# A nanobody against a minor capsid protein

The surface this nanobody covers on its target, a minor capsid protein from the Terrabacteria group, comprises several strands, a short helix and adjoining loops. Hydrophobic side chains lie there among charged ones and exposed backbone. Every structure and change in binding described here is predicted, not measured.

Target: MELDLMESVRSRLKAAGIGNVYARLADAARHDEFTVLSFAAPMRPECFFDMSMDIAARVTVVCLRHSDFEAMADATAAFDALRADPPESANGSYRLTGMDISLPSPVTWDESGRLAWAFDMNLTIERKDA

Starting nanobody: QVQLQESGGGLVQPGGSLRLSCAASGRDFSIFEISWFRQAPGKEREFVAVAEIFLGTTFYADSVQGRFTVSRDDAKNTVYLQMNSLKPEDTAVYYCAIFAELRRRHFGLYWGQGTQVTVSS

In silico complex, binder last:
């Protein structure tokens, strides 16, 4: 059973009316404006006696728009939506056991100097085997 | 300051195999994903495969599912695309791309120069 964490995040943002949300580079790379979700920072899985695994994961949300105000507004809306409806698994591949979301802040994007707004979700999940 | 180098392309007969490599180099960067794209003459660039670095999750375009496999060599910071059962419609320039954070809060999408794969009877 494939881990559906990124799709769970994407679906919450879509339900909140935030368009152009991509969980993969391939989908985002074809667009001038997007919201892209990526795992950030290394994490160490921990195994328990029952063979389940708890994972500390960081998901970075980056909103890139032509307008800095639109990027900020969409990042803020994304932050609010995920805080209000934490991304539980739809296919049962994990259970969300913890979440801490940073406030959106401006970031730079690529060498063109475009501005984006981003925040991090620090998640703890228990992965479910088969 | 991320540099990508693809290699391993060439001419192969239908049904044959090739293994492409993408080596990433540089300092002070964190890679989120490594992807393979391809562009056939006169067509738009299309997605082929992706490997998430952290959890090792892979995903493939429908047209290559079951024939192509992504793998990694963590020691060499290199990603491979094993292409089996090649067809003439797989003929394209193949590119690797990464989504990465370079230094604090500087994000980017970085592309290699591409490697030609030609499948002909």
């Amino acid at each position: 059973m494939e881990l559906d964490l990124m799709e769970s995040v994407r679906s919450r943002l879509k339900a909140a009316g935030i368009g152009n949300v991509y969980a993969r580079l391939a989908d985002a790379a074809r667009h001038d404006e997007f919201t892209v979700l990526s795992f950030a920072a290394p994490m160490r899985p921990e195994c328990f006696f029952d063979m389940s695994m708890d994972i500390a994961a960081r998901v970075t949300v980056v909103c890139l728009r032509h307008s800095d105000f639109e990027a900020m507004a969409d990042a803020t809306a994304a932050f609010d939506a995920l805080r209000a409806d934490p991304p539980e698994s739809a296919n049962g591949s994990y259970r969300l056991t913890g979440m801490d979301i940073s406030l959106p802040s401006p970031v730079t994007w690529d060498e063109s100097g475009r501005l984006a707004w981003a925040f991090d979700m620090n998640l703890t999940i228990e992965r479910k085997d088969a | 300051q991320v540099q990508l180098q693809e290699s391993g392309g060439g001419l192969v007969q239908p049904g044959g195999s090739l293994r492409l490599s993408c080596a990433a180099s540089g300092r002070d960067f964190s890679i989120f994903e490594i992807s393979w794209f391809r562009q056939a003459p006169g067509k738009e660039r299309e997605f082929v495969a992706v490997a998430e670095i952290f959890l090792g999750t892979t995903f493939y375009a429908d047209s290559v599912q079951g024939r192509f496999t992504v793998s990694r060599d963590d020691a060499k910071n290199t990603v491979y695309l094993q292409m089996n059962s090649l067809k003439p419609e797989d003929t394209a320039v193949y590119y690797c791309a990464i989504f990465a954070e370079l230094r604090r809060r500087h994000f980017g999408l970085y592309w290699g120069q591409g490697t030609q794969v030609t499948v002909s009877s």

Numbering runs sequentially along each chain, without an antibody scheme. Mutations are always in the nanobody, and each mutant is built from and compared with the reference, the best design so far.

## 1. F54S and F99V

Phe54 in CDR2 packs against the target's Phe39 and Ala41, and Phe99 in CDR3 against its Leu25, Val36, Ser38 and Trp109. The pair is predicted to reduce affinity. No reliable pose emerges; shrinking both rings probably removes hydrophobic packing.

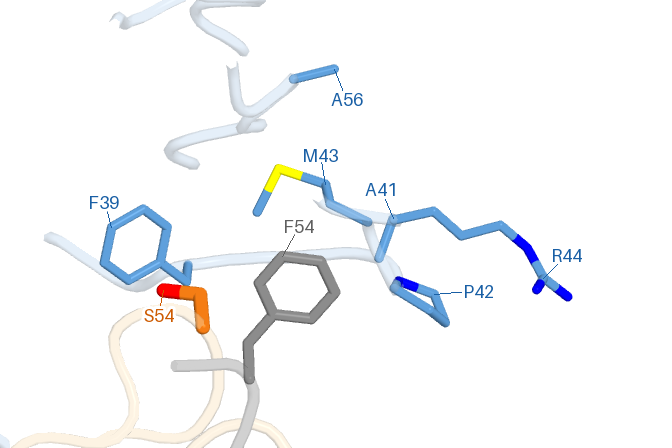
F54S laid onto the reference pose near target Phe39 and Ala41, with the old side chain gray, the new orange and target residues blue. Only one of the repeated predictions is pictured each time, with dashes for its possible hydrogen bonds; the discussion ignores those that don't recur across predictions.

## 2. I98M and E101D

In CDR3, Ile98 has no steady target contact and Glu101 grazes target Arg58. With these mutations, modelled binding comes out weaker. The pose is uncertain, and such sparse contacts do not explain the loss.

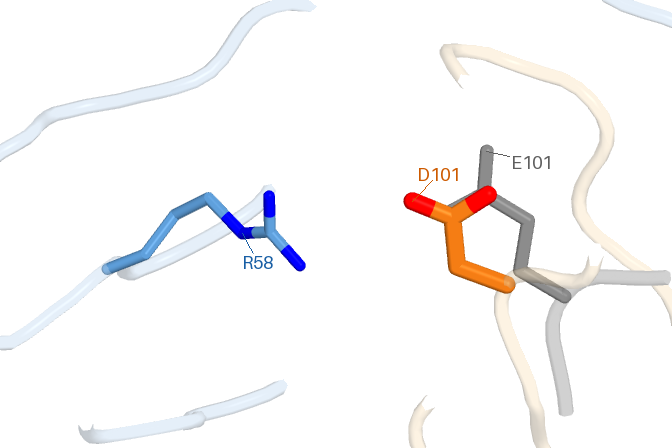
E101D beside target Arg58.

## 3. H106S

His106 in CDR3 hydrogen-bonds to target Thr108 and packs against it and Asp110. This mutant is predicted to bind more tightly and becomes the reference. Serine only brushes Thr108, but the nanobody's Glu33 gains a hydrogen bond to the target's Ala26 backbone, and Phe54 replaces Phe32 against target Ala40. A smaller residue may let the loops settle better.

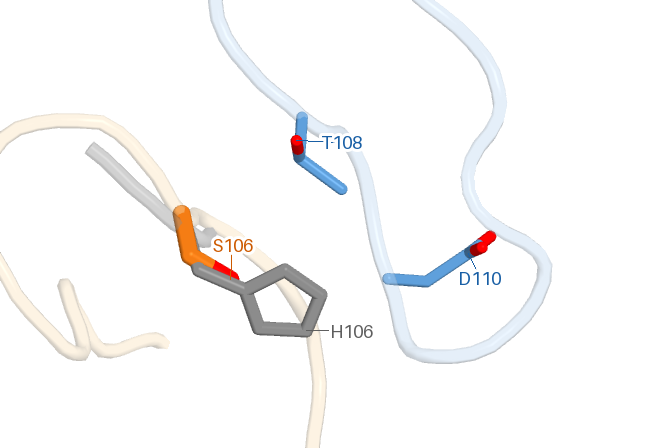
H106S beside target Thr108 and Asp110.

## 4. L55S, F99Y and S106T

Leu55 in CDR2 rests on target Phe39, Phe99 lies in the patch around target Leu25 and Val36, and Ser106 brushes target Thr108. Predicted binding strength shrinks sharply. Without a dependable pose, the loss cannot be traced to any one mutation.

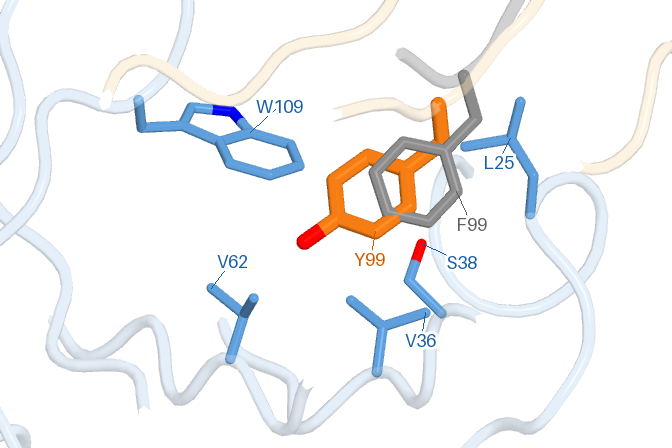
F99Y among target Leu25, Val36, Ser38 and Trp109.

## 5. S106T and Y110W

Both CDR3 residues touch the target lightly, Ser106 at Thr108 and Tyr110 at Asp110 and Glu111. The pair is computed to enhance affinity, and both mutations enter the reference. Thr106 packs on target Thr108 and Asp110, Trp110 on Asp110, and framework Phe37 on target Ala26. The added methyl group and larger ring plausibly fill space, though their contributions cannot be separated.

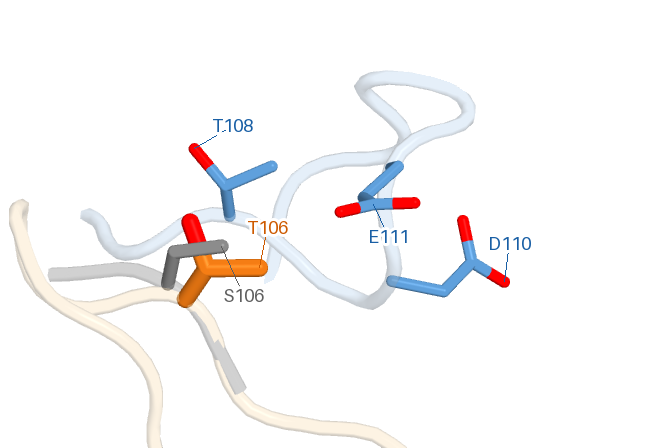
S106T near target Thr108, Asp110 and Glu111.

## 6. E52V and G108L

Glu52 in CDR2 packs on target Arg24, while Gly108 in CDR3 skims the target's Leu25, Trp109 and Asp110. Modelled binding comes out much weaker, with no credible pose. Valine removes a charge that complements arginine, and leucine may crowd a place suited to glycine.

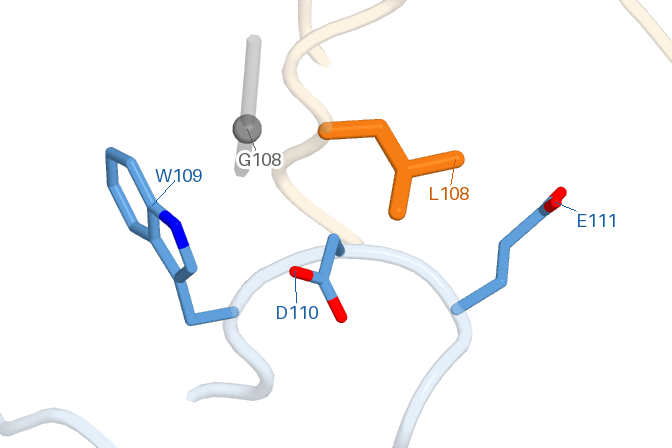
G108L laid onto the reference pose near target Trp109, Asp110 and Glu111.

## 7. F54N, F99Y and R105Y

Phe54 covers target Phe39, Ala40, Ala41 and Met43, and Phe99 covers Leu25, Val36 and Ser38. Arg105 in CDR3 packs on target Val107, pairs with the Thr108 backbone and forms a salt bridge with Asp120.

The mutant is expected to bind far more loosely. Asn54 hydrogen-bonds to the target's Phe39 backbone but loses Met43, while Tyr99 adds target Trp109 and a hydrogen bond to Ser38. Tyr105 keeps only the backbone pairing, and Glu101 loses a salt bridge to target Arg58. The lost charge pairs and packing may outweigh the new bonds.

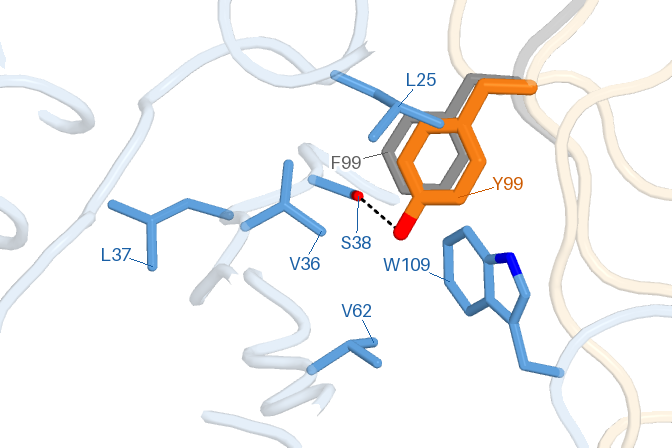
F99Y among target Leu25, Val36, Ser38 and Trp109.

## 8. S35R, L55A and F99L

Ser35 in CDR1 barely reaches target Ala26, Leu55 rests on target Phe39, and Phe99 covers Leu25, Val36 and Ser38. Computed binding strength drops steeply, and the pose shifts. Arg35, Ala55 and Leu99 hydrogen-bond to target Leu37, Leu3 and Ser38 respectively, but Glu33 loses its hold on target Arg24 and the Leu25 backbone. The long arginine may push the nanobody out of register.

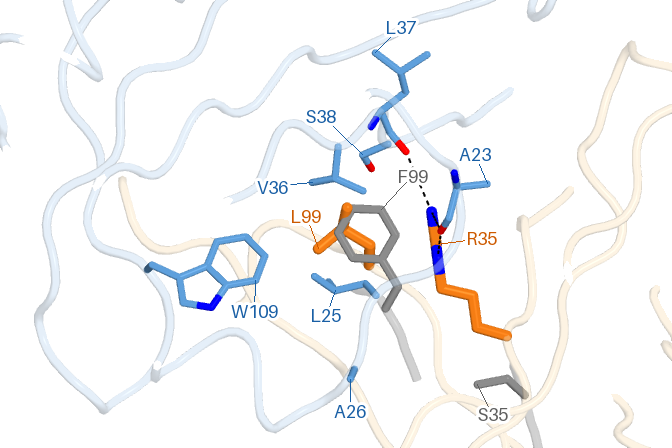
F99L and S35R near target Leu25, Ala26, Leu37 and Ser38.

## 9. D28S

Asp28 in CDR1 makes no steady contact with the target. The mutation is predicted to reduce affinity. Ser28 makes none either, and Glu52 even gains a salt bridge to target Arg24, so the contacts leave this result unexplained.

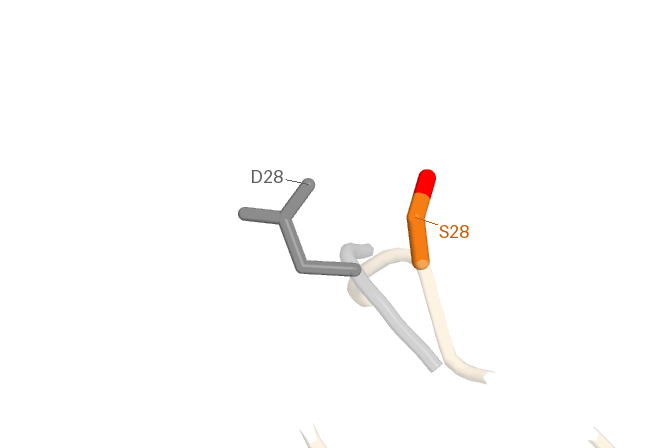
D28S, with no target residue close enough to draw.

## 10. L55F and F107M

Leu55 touches target Phe39. Phe107 in CDR3 packs on the target's Thr60, Val62, Val107 and Trp109, and pairs through its backbone with Thr108 and Asp110. Predicted binding comes out much weaker. Phe55 adds target Leu3 and Ile55, while Glu52 leaves target Arg24. Met107 keeps the backbone bonds but loses Val62, suggesting that a flexible chain fills this site less well than a ring, although either mutation could be responsible.

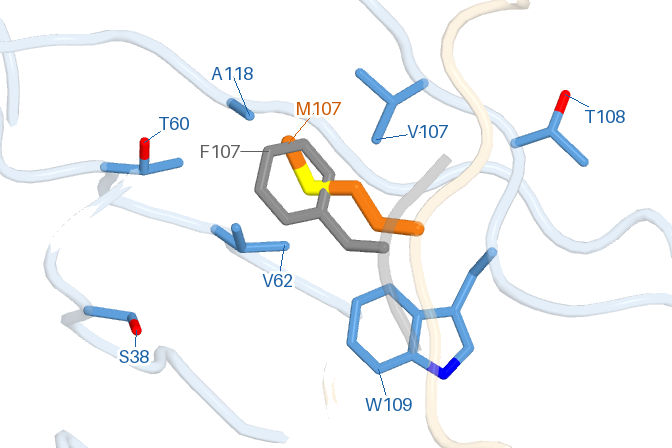
F107M among target Thr60, Val62, Val107 and Trp109.

## 11. S35V, F54V and L109D

Ser35 skims target Ala26, Phe54 covers the target's Phe39 loop, and Leu109 in CDR3 packs on target Leu25. The model makes this a far looser binder, with no trustworthy pose. Valine offers less surface than phenylalanine, and aspartate would put a charge against a hydrophobic partner.

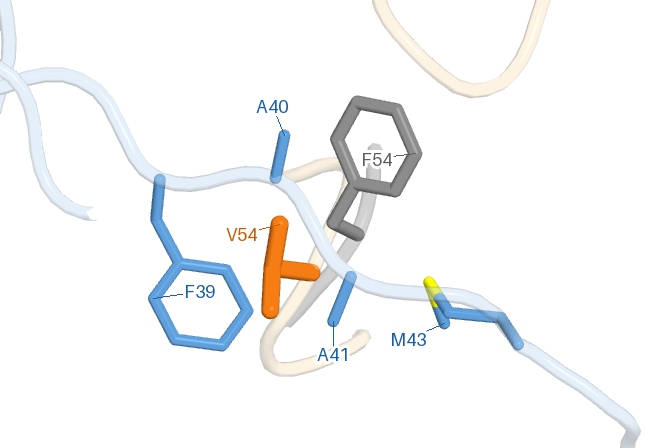
F54V laid onto the reference pose near target Phe39, Ala40, Ala41 and Met43.

## 12. E33H, E101D and F107M

Glu33 in CDR1 packs on target Arg24 and Leu25 and hydrogen-bonds to the Leu25 and Ala26 backbone. Glu101 pairs with target Arg58, and Phe107 occupies the site around target Val62. Expected binding strength falls greatly, and no pose is convincing. Histidine may fail to replace the carboxylate's hydrogen bonds, but the shorter acid and missing ring could also contribute.

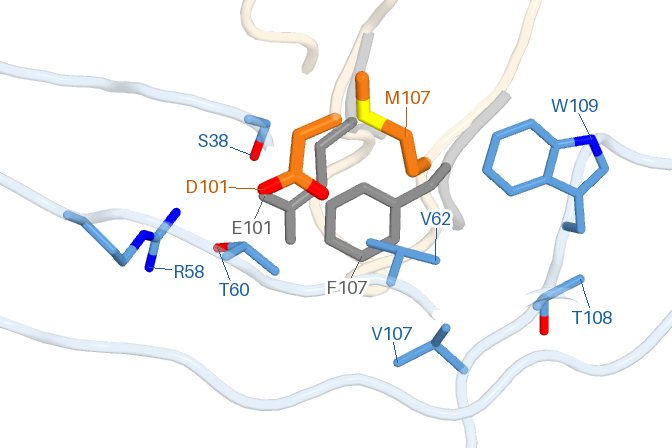
F107M and E101D laid onto the reference pose near target Arg58, Thr60, Val62 and Trp109.

## 13. F107Y and G108D

Phe107 lies against target Val62 and Trp109, and Gly108 passes close to target Asp110. The pair is predicted to reduce affinity severely, leaving the pose unresolved. A buried hydroxyl could be costly, as could one acid approaching another.

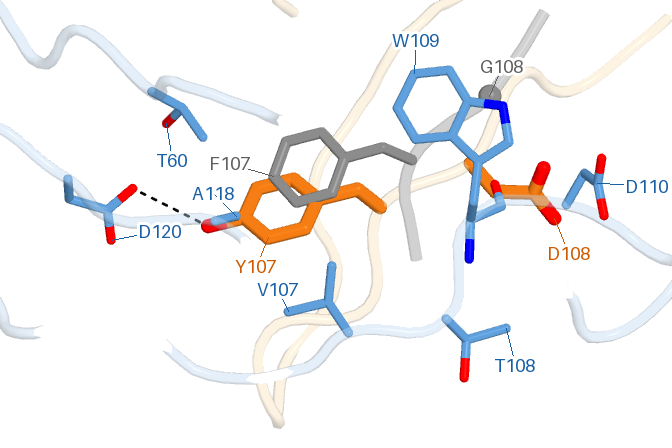
F107Y and G108D near target Thr60, Trp109, Asp110 and Asp120.

## 14. F32I

Phe32 in CDR1 packs on target Ser38 and Phe39. With isoleucine, computed binding comes out much weaker, and no reliable pose is found. Since hydrophobicity is retained, this single mutation suggests that the ring's size or flat shape matters.

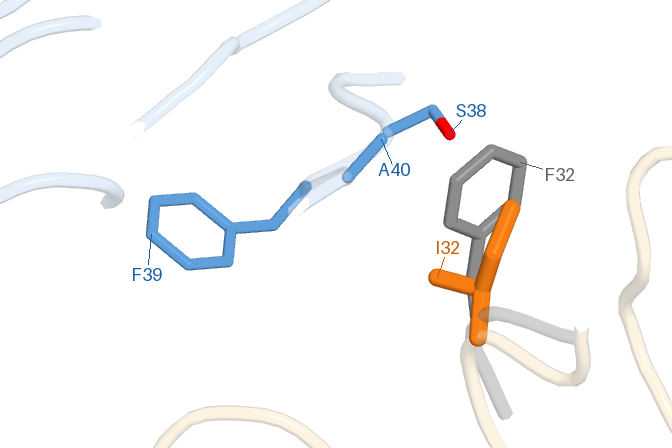
F32I beside target Ser38, Phe39 and Ala40.

## 15. F54K

Phe54 spreads across target Phe39, Ala40, Ala41 and Met43. The mutant is predicted to bind far more loosely and has no settled pose. Lysine probably suits this nonpolar patch poorly, bringing a charge and lacking a broad face.

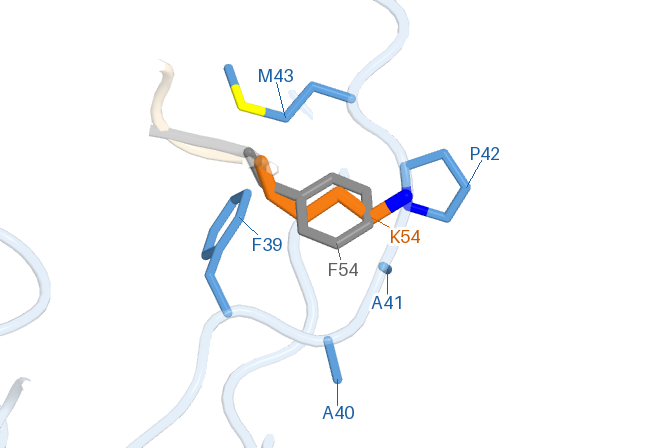
F54K beside target residues Phe39 through Met43.

## 16. F54G, F99A and L109Y

Phe54 covers the target's Phe39 loop, while Phe99 and Leu109 share target Leu25. Modelled binding strength shrinks drastically, without a dependable pose. Removing both rings likely strips away packing that a tyrosine elsewhere cannot replace.

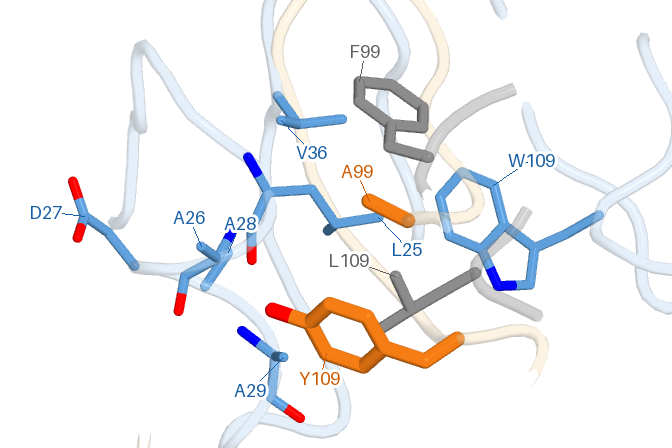
F99A and L109Y laid onto the reference pose near target Leu25, Val36 and Trp109.

## 17. E101Y and L109Y

Glu101 forms a salt bridge with target Arg58, and Leu109 contacts target Leu25. These mutations are computed to reduce affinity greatly, and the pose is again uncertain. Tyr101 cannot keep the charge pair, and Tyr109 may be too bulky.

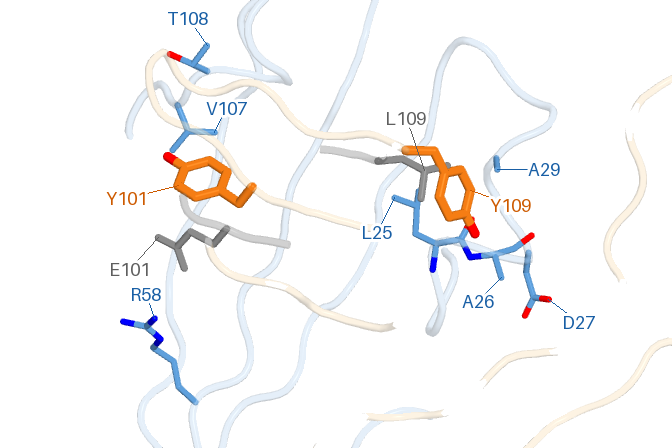
L109Y and E101Y laid onto the reference pose near target Leu25 and Arg58.

## 18. D28S, L55S and F99Y

Asp28 has no steady target contact, Leu55 rests on target Phe39, and Phe99 covers Leu25, Val36 and Ser38. Predicted binding comes out stronger, and all three mutations are kept. Ser28 still makes no steady contact, Ser55 retains Phe39, and Tyr99 trades Ser38 for target Trp109. Phe32 gains target Ala40 and Phe54 gains Pro42, while Glu101 releases Arg58.

Better seating of the rings may explain the gain, but context evidently matters. D28S alone was unfavorable, as was mutant 4, which differs from this one only in lacking D28S and Y110W.

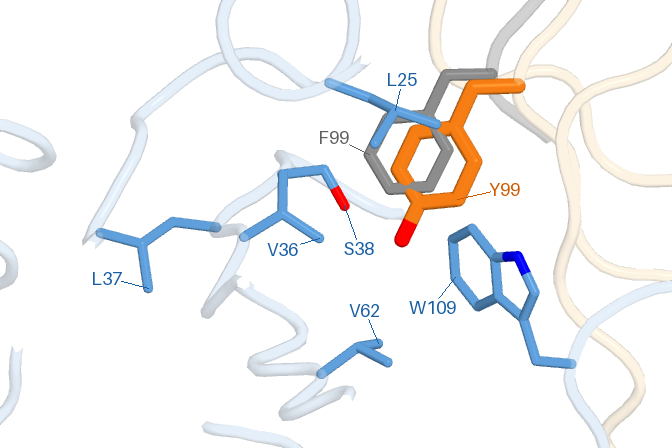
F99Y among target Leu25, Val36, Ser38 and Trp109.

## What this target wants from a binder

Mutant 18 is the best design overall. It carries D28S, L55S, F99Y, H106T and Y110W, and is predicted to bind far better than the starting nanobody, with a confidently modelled interface.

Final nanobody: QVQLQESGGGLVQPGGSLRLSCAASGRSFSIFEISWFRQAPGKEREFVAVAEIFSGTTFYADSVQGRFTVSRDDAKNTVYLQMNSLKPEDTAVYYCAIYAELRRRTFGLWWGQGTQVTVSS

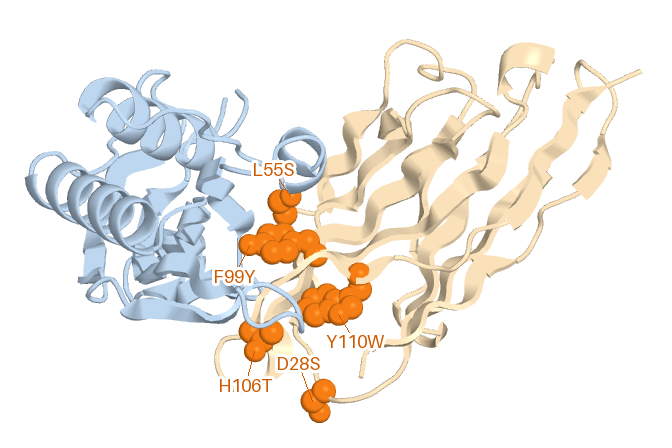
The final complex, with the target pale blue, the nanobody pale orange and the mutated side chains as orange spheres.

The predictions favor aromatic rings at four nanobody positions: Phe32 on target Ser38 and Ala40, Phe54 along target Phe39 through Pro42, tyrosine or phenylalanine at 99 against target Leu25, Val36 and Trp109, and Phe107 in the site around target Val62. Single mutations support the first two; the others rest on combined changes.

Polar contacts complete the modelled interface. Glu33 binds the target's Leu25 and Ala26 backbone, Arg105 pairs with target Asp120, and the CDR3 backbone bonds to target Thr108 and Asp110. The predictions also favor serine or threonine over histidine at 106, with threonine accompanied by Trp110, and retaining Glu52, Gly108 and Leu109. Position 55 can take serine in a suitable background.

The changes to avoid, by these predictions, are removing the rings, placing charges against hydrophobic patches and adding bulk at nanobody positions 35 or 108. New hydrogen bonds do not guarantee better predicted binding, and a mutation that loses in one combination can still belong to a better design.